Mutating a nanobody against ribosomal protein bS20

The target is small ribosomal subunit protein bS20 from a Clostridiales bacterium: MPNIVSAKKRVQVAKIKTLRNNMIRSSYKSAIRKFEEALLTKDLNLVETNFKNAISKIDKAKSKGVLKANTAARKKATLARKLNNNAK

The starting binder is a 122-residue nanobody: QVQLQESGGGLVQAGGSLRLSCAASGTISNIYYMGWYRQAPGKERELVASIYFHVLIEYADSVKGRFTISRDNAKNTVYLQMNSLKPEDTAVYYCAVGVLFGGDIIRIFAYWGQGTQVTVSS

The site spans the target's helices around Phe51 and Leu83, the loop around Thr41 and the C-terminal tail. The nanobody's CDR2 covers target Phe51, its CDR3 reaches the loop and tail, and its Tyr32 (CDR1) and Tyr52 (CDR2) hydrogen-bond to target Asn84. Numbering is sequential along each chain and follows no antibody scheme.

All structures and binding outcomes here are computed, not measured. Each mutant is built on and compared with the working design, the best so far.

1. Y52I/R107D makes computed binding drop sharply. Binder Tyr52 lay against target Phe51 and Ala80 and hydrogen-bonded to Asn84, a bond isoleucine's side chain cannot make. CDR3's Arg107, which grazed target Lys88, reverses its charge. The model cannot place this mutant reliably, so neither mutation can be singled out.

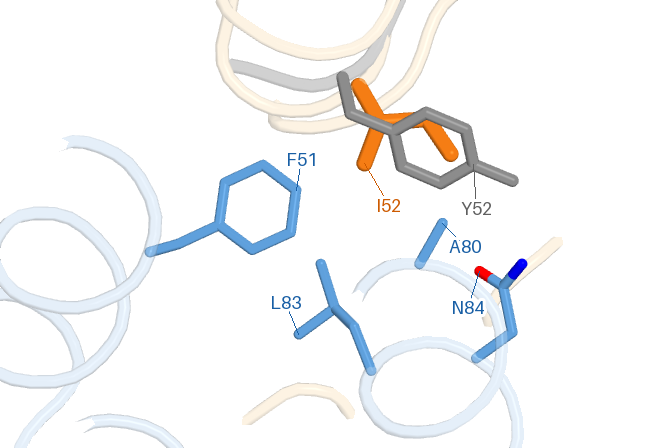
Y52I laid onto the earlier pose by target Phe51, Ala80 and Asn84, with the old side chain gray, the new one orange and target residues blue. In every panel, a dashed line is a polar contact in that particular model; the text counts only contacts that most of the models share.

2. I106V improves the modelled interface. In CDR3, Ile106 touched target Thr41, Lys42 and Leu44. Valine, one carbon smaller, makes a backbone-to-backbone hydrogen bond with Thr41 and contacts Lys42, Asp43, Leu44 and Val47, while binder Ile105 gains target Leu40. The shorter side chain probably lets the two loops sit closer. This becomes the working design.

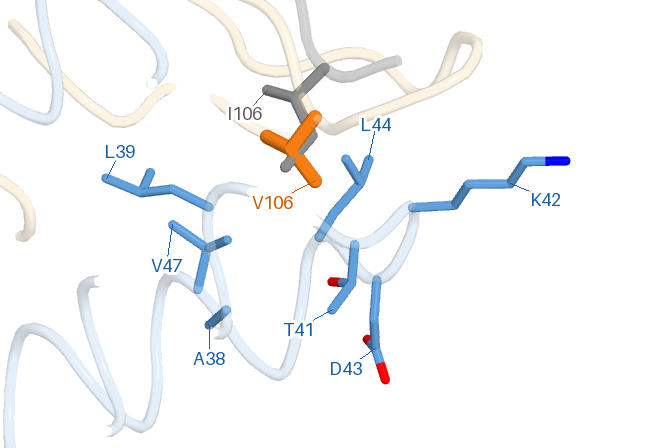
I106V beside target Thr41, Lys42, Leu44 and Val47.

3. F53M comes out far behind in the prediction. In CDR2, methionine keeps phenylalanine's contacts with target Glu48, Phe51 and Leu83 but loses Lys52, and binder Val106 loses target Asp43. These modest losses hardly explain the drop; a rigid ring may fill this space better than a flexible chain.

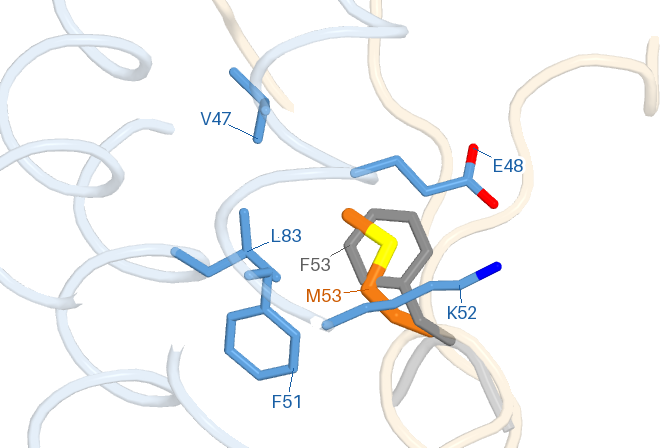
F53M among target Glu48, Phe51, Lys52 and Leu83.

4. Y52I/V106H is far less likely to bind, by the model. Binder Tyr52 again loses its ring and hydroxyl, and a larger, polar histidine replaces the valine nestled against target Leu44 and Val47. No dependable pose emerges, and either change could be responsible.

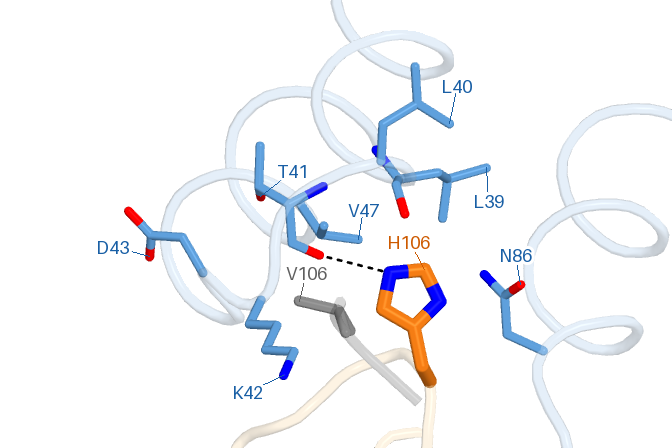
V106H near target Thr41, Lys42 and Val47.

5. With Y32H/I105V, the modelled interface deteriorates badly. Binder His32 only brushes target Glu48, giving up tyrosine's contact with Leu83 and hydrogen bond to Asn84. Binder Val105 still reaches target Leu40, and Val106 loses target Asp43 but gains a backbone bond to Leu39. Losing tyrosine is the likelier cause, though it is not isolated.

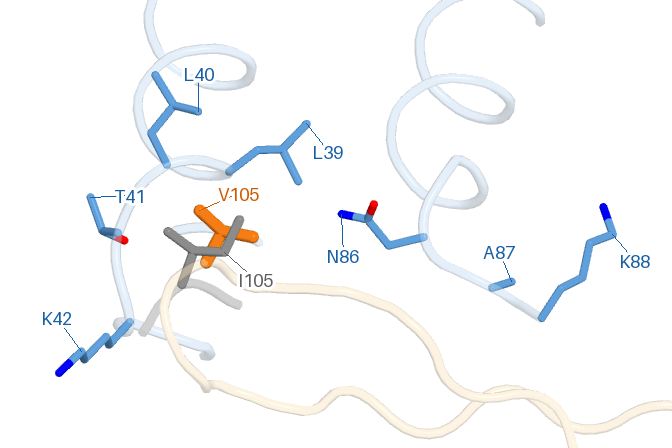
I105V near target Leu39, Leu40 and Thr41.

6. Y32L/G103T/I105K is predicted to be very harmful. Binder Leu32 has no hydroxyl for target Asn84. In CDR3, threonine stiffens a glycine position near target Lys42, and lysine brings charge where isoleucine met Leu40. Without a trustworthy pose, these remain possible causes.

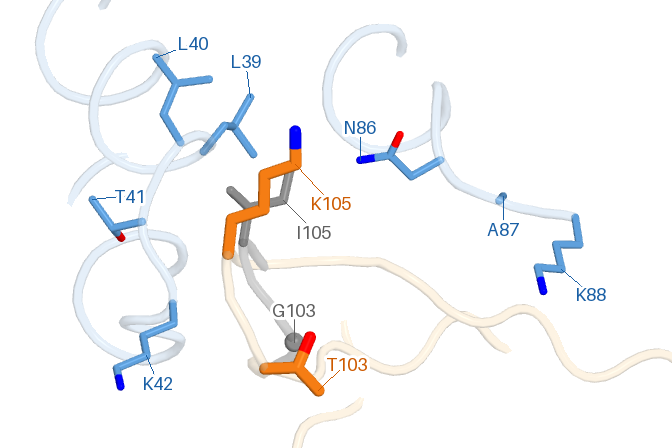
I105K and G103T near target Leu40, Lys42 and Lys88.

7. Computed binding falls steeply with Y32N/G102P/I105Y. Asparagine can hydrogen-bond but lacks the reach of binder Tyr32. Proline restricts CDR3 where glycine skimmed target Leu44, and tyrosine adds bulk at the Leu40 contact. The new contacts are too uncertain to read.

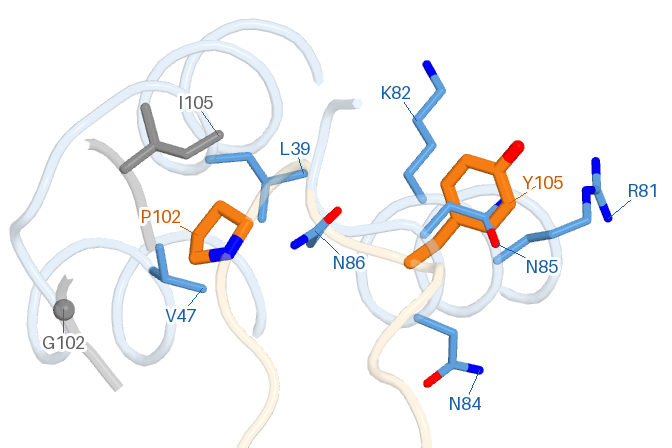
I105Y and G102P laid onto the earlier pose, near target Leu39, Val47 and Asn86.

8. Y32M/F53V/R107N lands far behind in the prediction, with no settled pose. The binder loses both rings that touched target Leu83, along with arginine's contact with Lys88. Valine may be too small to replace Phe53, although the accompanying mutations prevent a separate verdict.

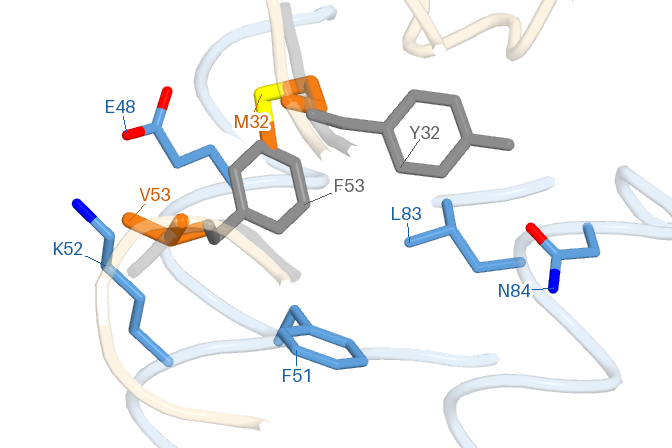
F53V and Y32M laid onto the earlier pose, by target Phe51, Leu83 and Asn84.

9. Y32I/R107L leaves the nanobody much less likely to bind, by the model. Hydrophobic side chains replace binder Tyr32, which bonded to target Asn84, and Arg107, which rested against Lys88. The lost polar groups may matter, but the placement is too doubtful to tell.

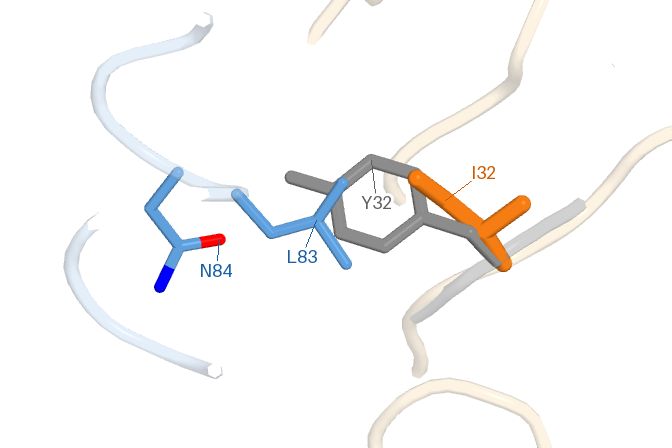
Y32I laid onto the earlier pose, next to target Leu83 and Asn84.

10. For L56I/F101R/I105Y, computed binding goes down heavily. CDR2's Leu56 lay against target Phe51, Ile55 and Lys76, and isoleucine's earlier branch could disturb that fit. CDR3 gains a charge near target Leu44 and a ring near Leu40. The model finds no convincing arrangement.

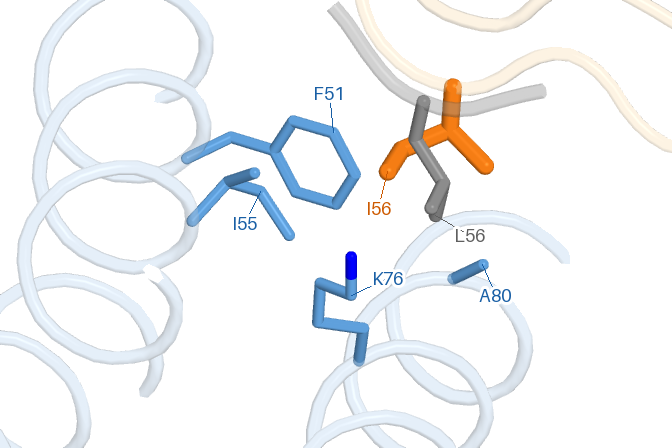
L56I among target Phe51, Ile55, Lys76 and Ala80.

11. L56M/V106L/I108P is predicted to be harmful. Binder Met56 keeps leucine's contacts and adds target Ala80. However, the pose shifts, Leu106 loses valine's hold on the target's Thr41 loop, and Pro108 loses isoleucine's contact with target Asn84. The pattern suggests that the trouble lies in CDR3.

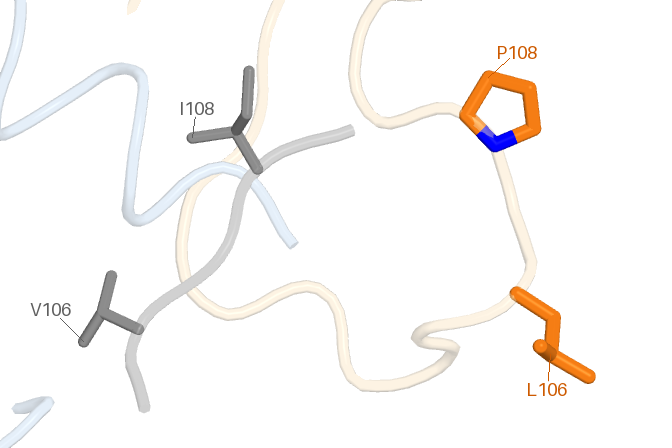
V106L and I108P with the old binder laid onto the new pose, and no target residue close enough to draw.

12. The modelled interface deteriorates severely with Y52R/L56R/R107L, and no reliable pose remains. Arginines replace two CDR2 residues that covered target Phe51, while binder position 107 loses its charge. Positive side chains plausibly suit this hydrophobic patch poorly, especially beside target Lys76.

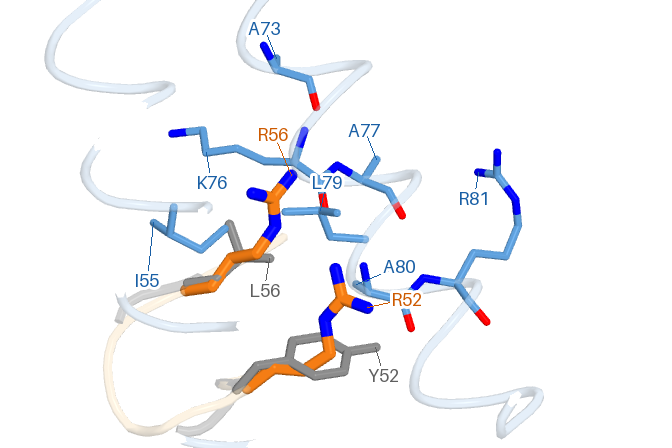
L56R and Y52R laid onto the earlier pose, near target Ile55, Lys76 and Ala80.

13. Y52M/V106T sends computed binding far down. Methionine cannot reproduce binder Tyr52's hydrogen bond to target Asn84. Threonine resembles valine in shape but brings a hydroxyl to the contact with target Leu44 and Val47. The pose is unresolved, leaving both under suspicion.

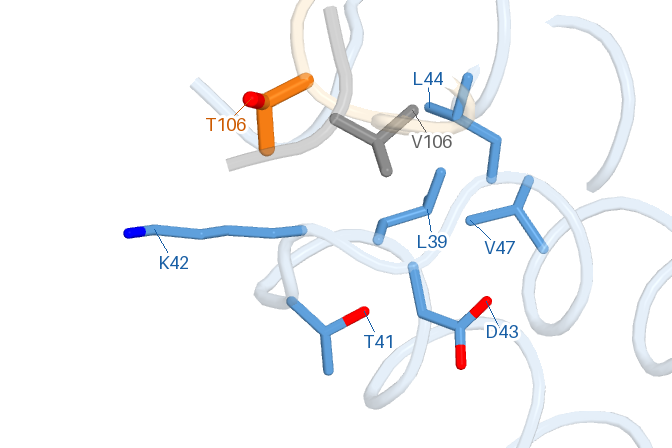
V106T laid onto the earlier pose, by target Thr41, Leu44 and Val47.

14. Y32F/L56G/R107Y is predicted to do great harm. Binder position 32 keeps its ring without the hydroxyl, glycine removes the side chain covering target Phe51 and Ile55, and tyrosine replaces arginine by target Lys88. A gap in the hydrophobic contact is one possible reason, but the model offers no firm structure.

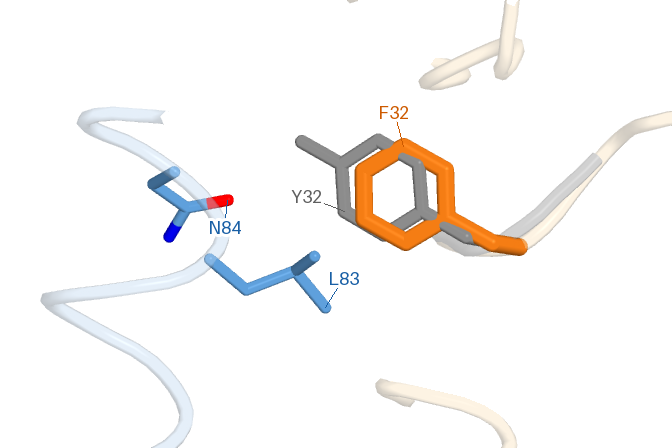
Y32F laid onto the earlier pose, beside target Leu83 and Asn84.

15. Y52N/L56Y/V106F trails far behind in the prediction. Binder position 52 shrinks, probably uncovering target Phe51, while rings at 56 and 106 may crowd spaces that leucine and valine filled. None of this can be checked, since the docking is uncertain.

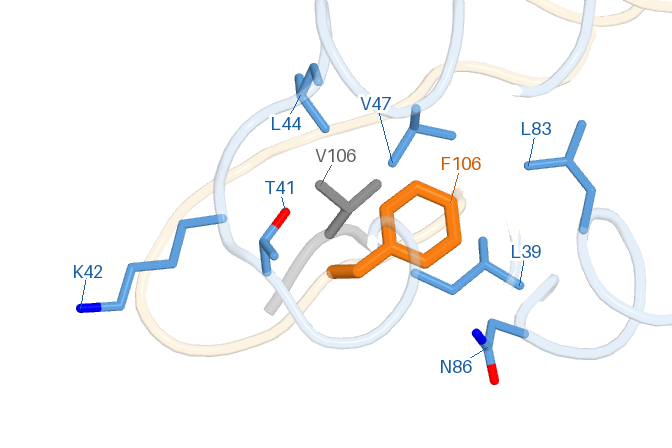
V106F near target Thr41, Leu44, Val47 and Leu83.

16. Y32F/G102S/I108F is less likely to bind, by the model. Binder Ser102 hydrogen-bonds to target Lys42's backbone, and Phe108 adds contact with target Ala87 and backbone bonding to Asn86 and Lys88. Yet binder Phe32, still touching target Leu83, cannot bond to Asn84, and Leu100 loses target Leu44. The new bonds apparently do not repay these losses.

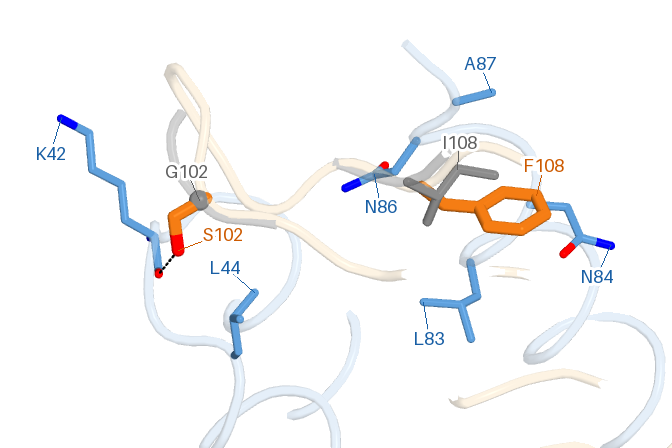
I108F and G102S near target Lys42, Asn84, Asn86 and Ala87.

17. Y33R/I108S comes out ahead in the prediction. CDR1's Tyr33 had no lasting contact, whereas arginine grazes target Asn84. Binder Ser108 leaves isoleucine's place against Asn84 and just reaches target Ala87. As the pose shifts, binder Tyr32 gains target Ala87 and Leu100 gains Leu83 and Asn86, while Ile105 loses target Leu40 and Val106 loses Lys42 and its Thr41 bond. Repositioning may explain the gain better than either new side chain's contacts. Both mutations enter the working design.

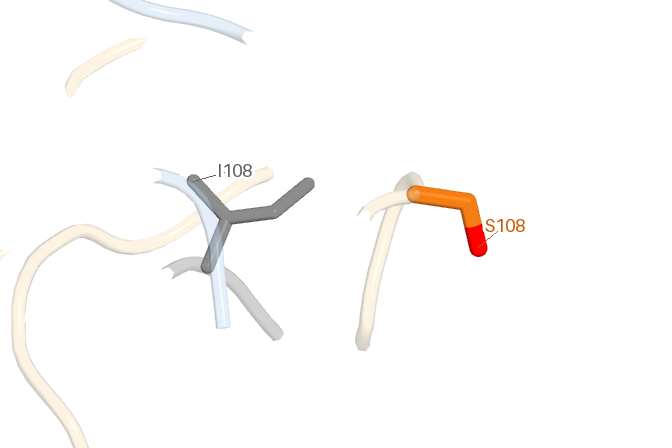
I108S with the old binder laid onto the new pose, and no target residue close enough to draw.

18. With N30K/H54G/F101Y, computed binding goes up. In CDR1, Lys30 keeps asparagine's contact with target Leu44 and adds a hydrogen bond to Asn45 and a salt bridge with Glu48. Glycine removes CDR2 His54's light contact with target Glu48 and Lys52. Binder Phe101 had settled against target Lys42, Leu44, Val47 and Asn86, but tyrosine only skims Leu44. The pose shifts again, restoring binder Ile105's contact with target Leu40 and Val106's bond to Thr41. The salt bridge is a plausible contributor, though untested alone. All three mutations are kept.

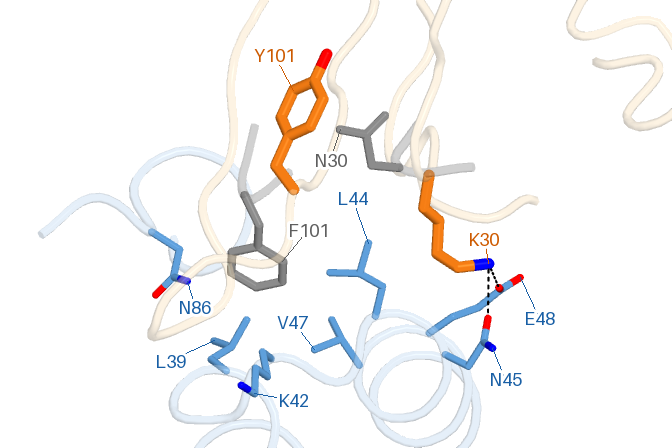
F101Y and N30K near target Leu44, Asn45, Val47 and Glu48.

The best design overall is mutant 18, carrying N30K/Y33R/H54G/F101Y/I106V/I108S. It is predicted to bind far better than the start, with a confidently modelled interface: QVQLQESGGGLVQAGGSLRLSCAASGTISKIYRMGWYRQAPGKERELVASIYFGVLIEYADSVKGRFTISRDNAKNTVYLQMNSLKPEDTAVYYCAVGVLYGGDIVRSFAYWGQGTQVTVSS

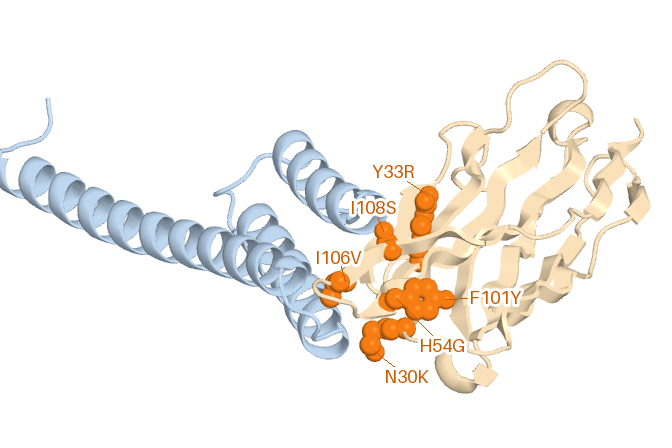
The final complex, with the target pale blue, the binder pale orange and side chains that differ from the start as orange spheres.

The predictions favor hydrophobic cover for target Phe51, Ile55 and Leu83, supplied by binder Phe53, Val55 and Leu56, together with tyrosines at 32 and 52 that combine ring contact with hydrogen bonding to target Asn84. In CDR3, they favor a compact valine at 106 against the target's Thr41 loop, with Leu100 on target Val47 and Ile105 on Leu40. The final model also has binder Ser108 bonding to the target backbone at Leu83, Asn84 and Asn86, and Lys30 pairing with target Glu48, though neither was tested alone.

The predictions argue against methionine at binder position 53, replacing either Asn84-bonding tyrosine, positive charge over target Phe51, and bulkier or polar residues at binder position 106. Only the first rests on a single mutation; the others are inferred from combinations.